# Substitutions in a minibinder against PilH

The binder covers a mostly helical surface of PilH, where aromatic side chains sit beside several arginines and loops supply methionines and a lysine. All structures and binding effects described here come from prediction, and none has been measured at the bench.

Target sequence: MARIILIEDSPTDRAVFSQWLEKAGHTVVATDNAEEGLELIRSQAPDLVLMDVVLPGMSGFQATRALARDQATKDIPVLLVSTKGMETDKAWGLRQGASDYIVKPPREDDLIARIKQLVR

Starting binder, 70 residues: DERLAELRRRQKRINERINRIDRELRAALDRGDDGEARRLVREKERAFEAMDRVWELIEAEEERIRRAAA

This is the structural model for those sequences.
């Protein structure tokens, strides 16, 4: 059981990922933009952030960088989820401080297993 | 703020450059052109480095604005 902040601008993906996470016993707070997401993360101190890369405004890469550079949030694992599937994109996300990177569309079982690994 | 707007336009241009490189890189890989693919990977890495610099400048400008507002 973990407290998860989900940053995802697709209403469909936001609903599907929230349902999967809640079914797995996690508490989810969801938002559709990184700017609000960063504020929520700082105020709520979640156990994990699930972050879409392609967002309006601040990208998930930039948001991950901001979290990694802030002493209050640098230890919170960030799991990136993205349609961008090239090895260079994954390497870039990890360089910004992400703990892992999943290419969309994820399998439900794979997403939940990866989260379990990060919050343990 | 005109400085921040300029930096955000630069950020957008770098993102567009990365998207173009990704399309060209996919095409080079599909046709097995390893030399062109390696060149495009290096171009993408340079674009990422440029983005790092722009993000640093944006962060510095945002901090300056916050300090001036306090």
């Amino acid at each position: 059981m973990a407290r998860i902040i989900l940053i995802e601008d697709s209403p469909t993906d936001r609903a599907v990922f929230s349902q999967w996470l809640e079914k797995a016993g996690h508490t989810v707070v969801a938002t559709d933009n990184a700017e609000e997401g960063l504020e929520l993360i700082r105020s709520q101190a979640p156990d994990l952030v699930l972050m879409d890369v392609v967002l309006p405004g601040m990208s998930g890469f930039q948001a991950t960088r901001a979290l990694a550079r802030d002493q209050a949030t640098k230890d919170i694992p960030v799991l990136l989820v993205s349609t961008k599937g090239m090895e260079t994109d994954k390497a870039w996300g990890l360089r910004q401080g992400a703990s892992d990177y999943i290419v969309k569309p994820p399998r439900e079982d794979d997403l939940i297993a990866r989260i379990k690994q990060l919050v343990r | 703020d005109e400085r921040l707007a300029e930096l955000r336009r630069r950020q957008k241009r770098i993102n567009e450059r990365i998207n173009r490189i990704d399309r060209e890189l996919r095409a080079a890989l599909d046709r097995g052109d390893d030399g062109e693919a390696r060149r495009l990977v290096r171009e993408k890495e340079r674009a990422f480095e440029a983005m790092d610099r722009v993000w640093e400048l944006i962060e510095a400008e945002e901090e300056r604005i916050r300090r001036a507002a306090a």

The binder makes most of its starting contacts through helix 2, while helix 1 reaches the target loop carrying K84 and M86.

## K to Y at position 44, F to R at position 48, E to K at position 59

The calculation strongly disfavors this candidate and cannot place it reliably on PilH. In the starting binder, K44 engages target T88 and D89, F48 rests against target T88 and W92, and E59 pairs with target R65 and R69. New positive charges may be repelled by the target's arginines, but no single substitution can be blamed.

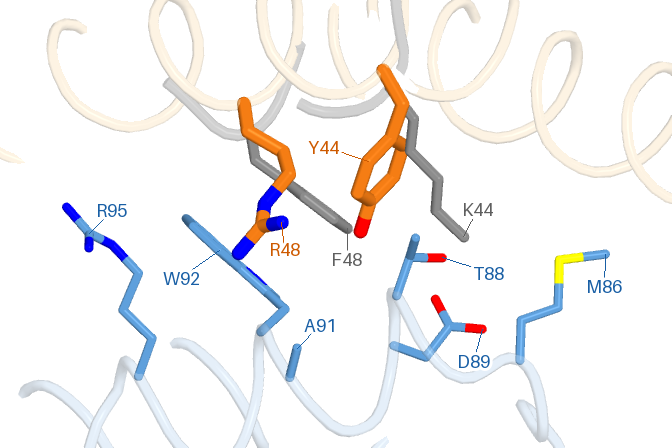
K to Y at position 44 and F to R at position 48, laid onto the earlier pose, with old side chains gray, new ones orange and target residues, including T88, D89 and W92, blue. Only one of the repeated predictions is pictured each time, with dashes for its possible hydrogen bonds; some don't hold up in repeat predictions, and the text doesn't count them.

## Q to H at position 11

Histidine here underperforms the starting design in silico. Binder Q11, on helix 1, only grazes target Q62, yet with H11 the binding position becomes uncertain. So faint a contact does not readily explain the loss.

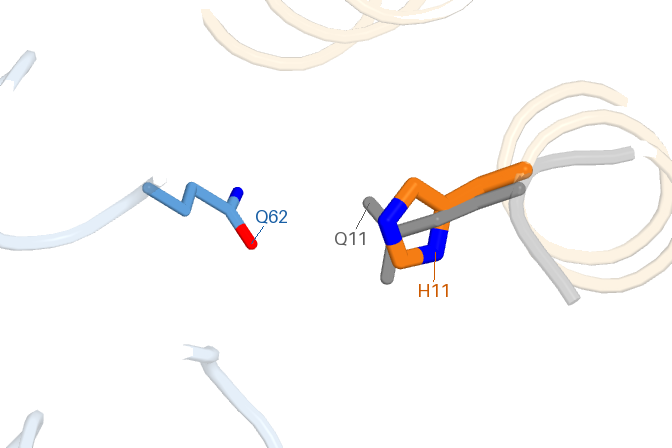
Q to H at position 11, with target Q62.

## K to H at position 44

By the model, this candidate is far less likely to bind than the start. Binder K44 lies against target T88, hydrogen-bonds to it and forms a salt bridge with target D89, whereas H44 yields no dependable complex. Shorter and mostly uncharged, histidine probably cannot supply the same reach or charge pairing.

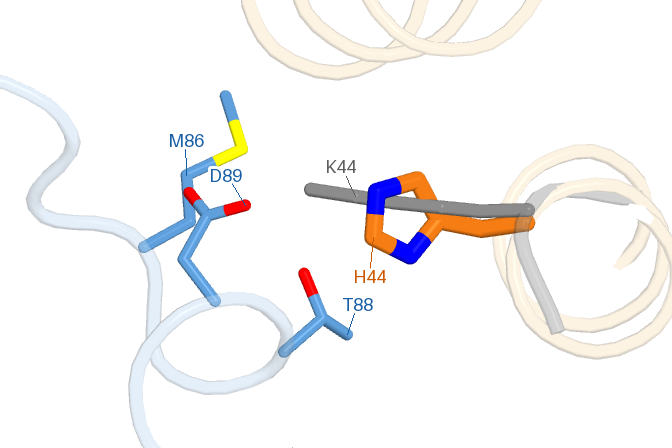
K to H at position 44, laid onto the earlier pose, with target M86, T88 and D89.

## E to D at position 56

This substitution is favored by the calculation and is carried forward. Binder E56 forms a salt bridge with target R65 alone, while D56 pairs with both R65 and R69. Binder V41 also gains contact with target T88. The shorter side chain may hold its charge better between the two arginines.

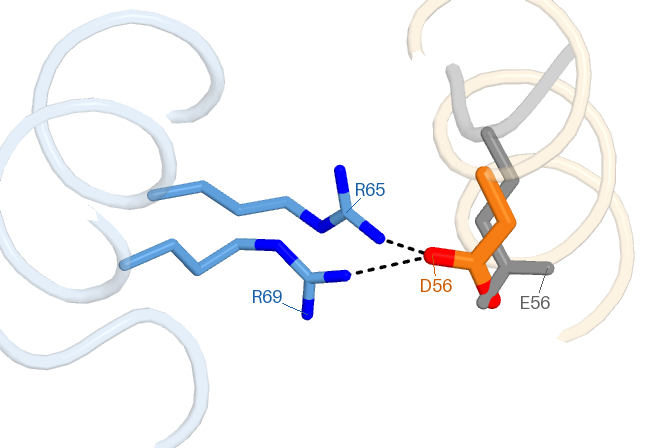
E to D at position 56, with target R65 and R69.

## R to A at position 31

The calculation puts this candidate about level with the best design so far, and R31 stays. Neither side chain at this helix 1 position keeps a contact with PilH, which fits the outcome.

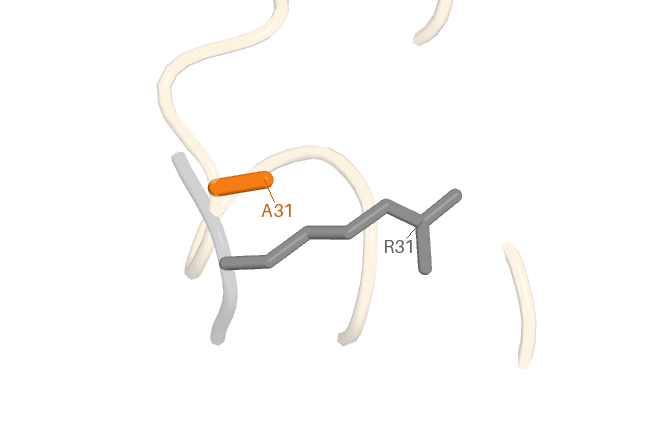
R to A at position 31, with no target residue near enough to draw.

## W to S at position 55

Serine underperforms by a wide margin in silico. Binder W55 nestles among target F61, Q62, R65 and W92, and with S55 the model finds no convincing arrangement. A small polar side chain presumably leaves bare the broad surface that the indole ring covers.

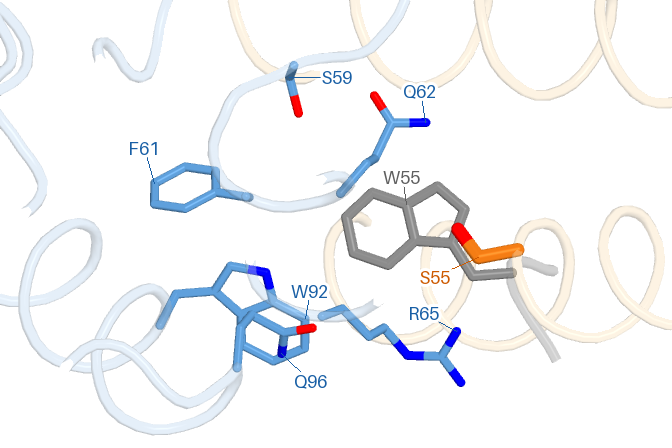
W to S at position 55, with target F61, Q62, R65 and W92.

## F to Q at position 48

Glutamine outperforms the best design so far in silico and is kept alongside D56. Binder F48 rests against target T88 and W92; Q48 retains the W92 contact and hydrogen-bonds to the T88 backbone. Binder I18 and M51 now also lie against target W92, binder D52 trades its packing on that ring for a hydrogen bond, and binder V41 leaves target T88. The amide seems to suit a spot that offers both an aromatic surface and a polar backbone group.

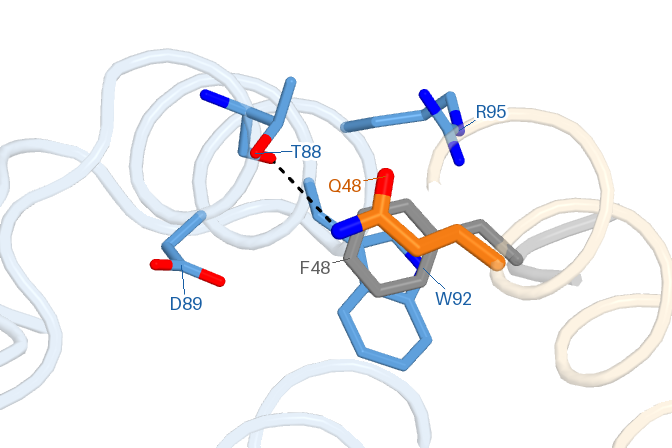
F to Q at position 48, with target T88 and W92.

## N to E at position 19, Q to D at position 48, D to Y at position 52

Together these substitutions are heavily disfavored by the calculation, which gives no reliable placement. Binder N19 only brushes target K84 at this stage, but binder Q48 engages target T88 and W92. Binder D52 forms salt bridges with target R65 and R95 and hydrogen bonds with target W92 and Q96. Disruption of this polar network is a plausible cause, though the three effects cannot be separated.

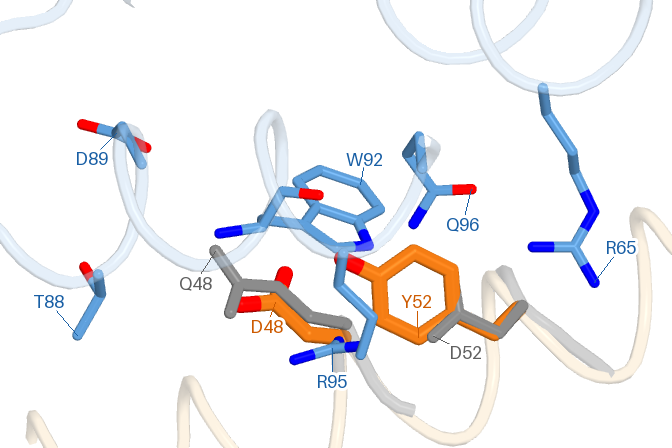
D to Y at position 52 and Q to D at position 48, laid onto the earlier pose, with target R65, T88, W92 and R95.

## D to W at position 52

The model rates this candidate much less likely to bind. Binder D52 links target R65, W92, R95 and Q96, while W52 produces no trustworthy complex. Tryptophan removes the charge that pairs with the arginines and is probably too bulky for the space.

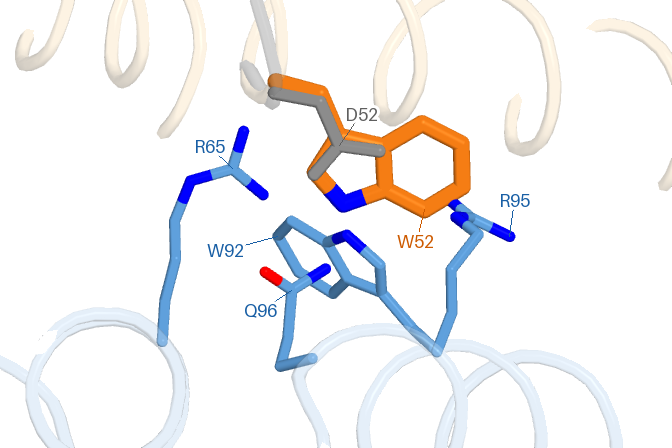
D to W at position 52, laid onto the earlier pose, with target R65, W92, R95 and Q96.

## E to D at position 59

The calculation is essentially indifferent to this substitution, so E59 remains. Binder E59 pairs with target R65 and R69, whereas D59 reaches only R65, and binder D52 loses its own salt bridge to that arginine. Keeping a negative charge here may matter more than the exact pairing.

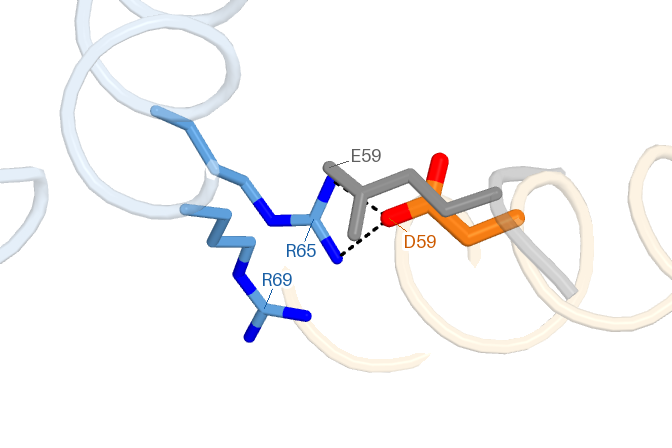
E to D at position 59, with target R65 and R69.

## N to D at position 19, R to Q at position 26, L to Q at position 29

This candidate is more likely to bind, by the model, and all three helix 1 substitutions are carried forward. Binder D19, like N19, only skims target K84, and positions 26 and 29 have no lasting target contact before or after. The contacts do not explain the gain, which belongs to the set as a whole.

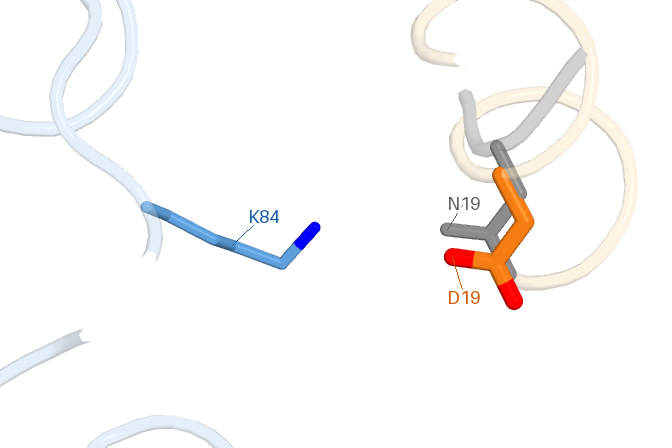
N to D at position 19, with target K84.

## R to A at position 46

In silico, alanine performs about the same as arginine and is not adopted. Although position 46 lies on binder helix 2, neither residue there consistently meets the target.

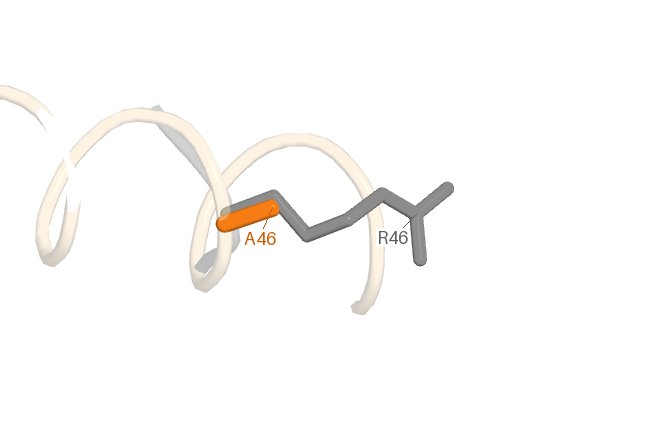
R to A at position 46, with no target residue near enough to draw.

## E to Q at position 59

Glutamine is sharply disfavored by the calculation. Binder E59 forms salt bridges with target R65 and R69, while Q59 leaves the complex poorly defined. Since glutamine keeps the size and the tolerated aspartate keeps the charge, charge appears to be what counts.

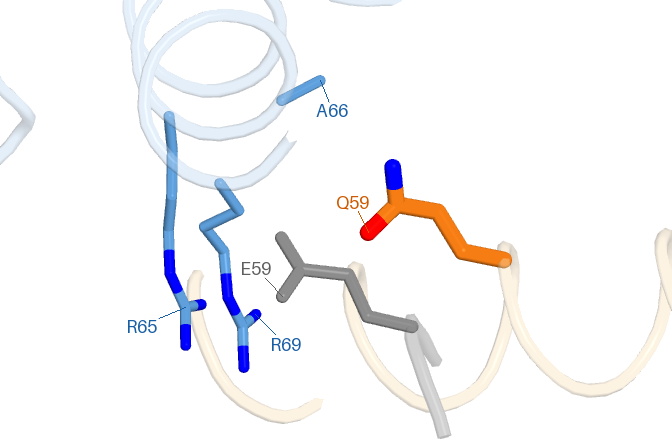
E to Q at position 59, with target R65, A66 and R69.

## E to K at position 62

Lysine outperforms the best design so far in silico and is retained. Binder E62 has no persistent target contact, and K62 only just reaches target M58. Elsewhere, binder Q11 gains a hydrogen bond to target Q62, and binder D52 settles against target R65 while losing a backbone hydrogen bond to it. Salt bridges from binder D22 to target K84 and from binder E59 to target R69 disappear. These mixed changes offer no clear reason for the gain.

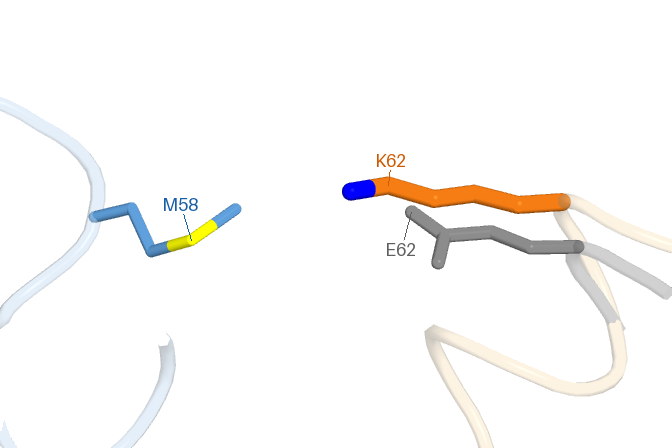
E to K at position 62, with target M58.

## N to K at position 15

By the model, binding becomes far less likely. Neither residue at this helix 1 position holds a target contact, but the binder shifts. It loses the contacts of Q11 with target Q62, I18 with target W92, and Q48 with the target T88 backbone. Instead, binder V41 meets target T88, and binder E49 meets target W92 and R95. The harm seems indirect, and the cause of the shift is unclear.

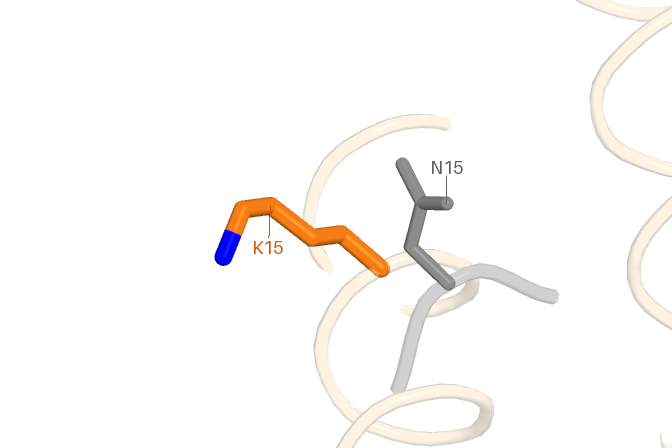
N to K at position 15, with no target residue near enough to draw.

## L to M at position 25, Q to I at position 48, M to W at position 51

This candidate greatly underperforms in silico and has no well-defined placement. Beforehand, binder L25 touches target M86, and binder Q48 and M51 touch target W92. Isoleucine cannot make glutamine's hydrogen bond to the target T88 backbone, and tryptophan may crowd the interface, but none of the three is tested alone.

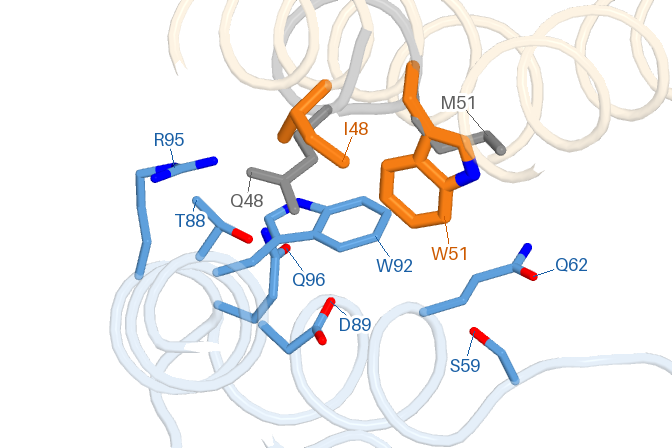
Q to I at position 48 and M to W at position 51, laid onto the earlier pose, with target Q62, T88 and W92.

## The final design and what PilH wants from a binder

The best design overall carries D19, Q26, Q29, Q48, D56 and K62. The calculation strongly favors it over the start and predicts its interface with confidence.

Final sequence: DERLAELRRRQKRINERIDRIDRELQAAQDRGDDGEARRLVREKERAQEAMDRVWDLIEAEKERIRRAAA

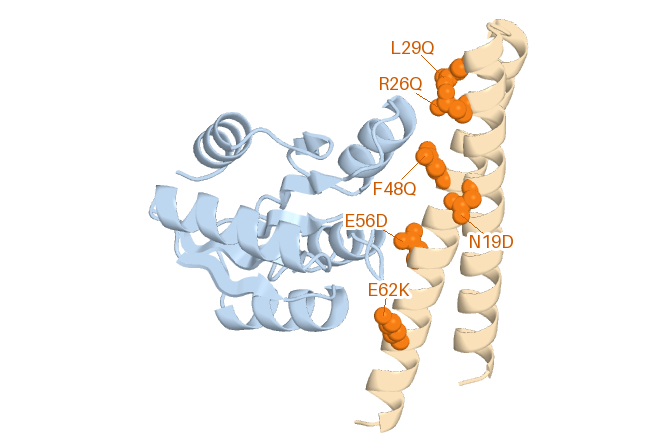
The whole final complex, with the target pale blue, the binder pale orange and side chains that differ from the start as orange spheres.

The predictions favor a large aromatic residue at binder position 55, against target F61, Q62, R65, W92 and Q96. Nonpolar binder I18 and M51 add cover for target W92, as binder L25 does for target M86. Near target T88 and D89, the model prefers a long, positive lysine at position 44 and a hydrogen-bonding glutamine at position 48.

Facing target R65, R69 and R95, the predictions favor short acidic side chains at binder positions 52 and 56. Either acid suits position 59 where tested, although E59 is not among the final design's main contacts. Binder positions 31 and 46 tolerate alanine. The substitutions to avoid, by the model, are a small polar residue at 55, a bulky aromatic at 52, loss of the negative charge at 59, histidine at 11 or 44, and lysine at 15.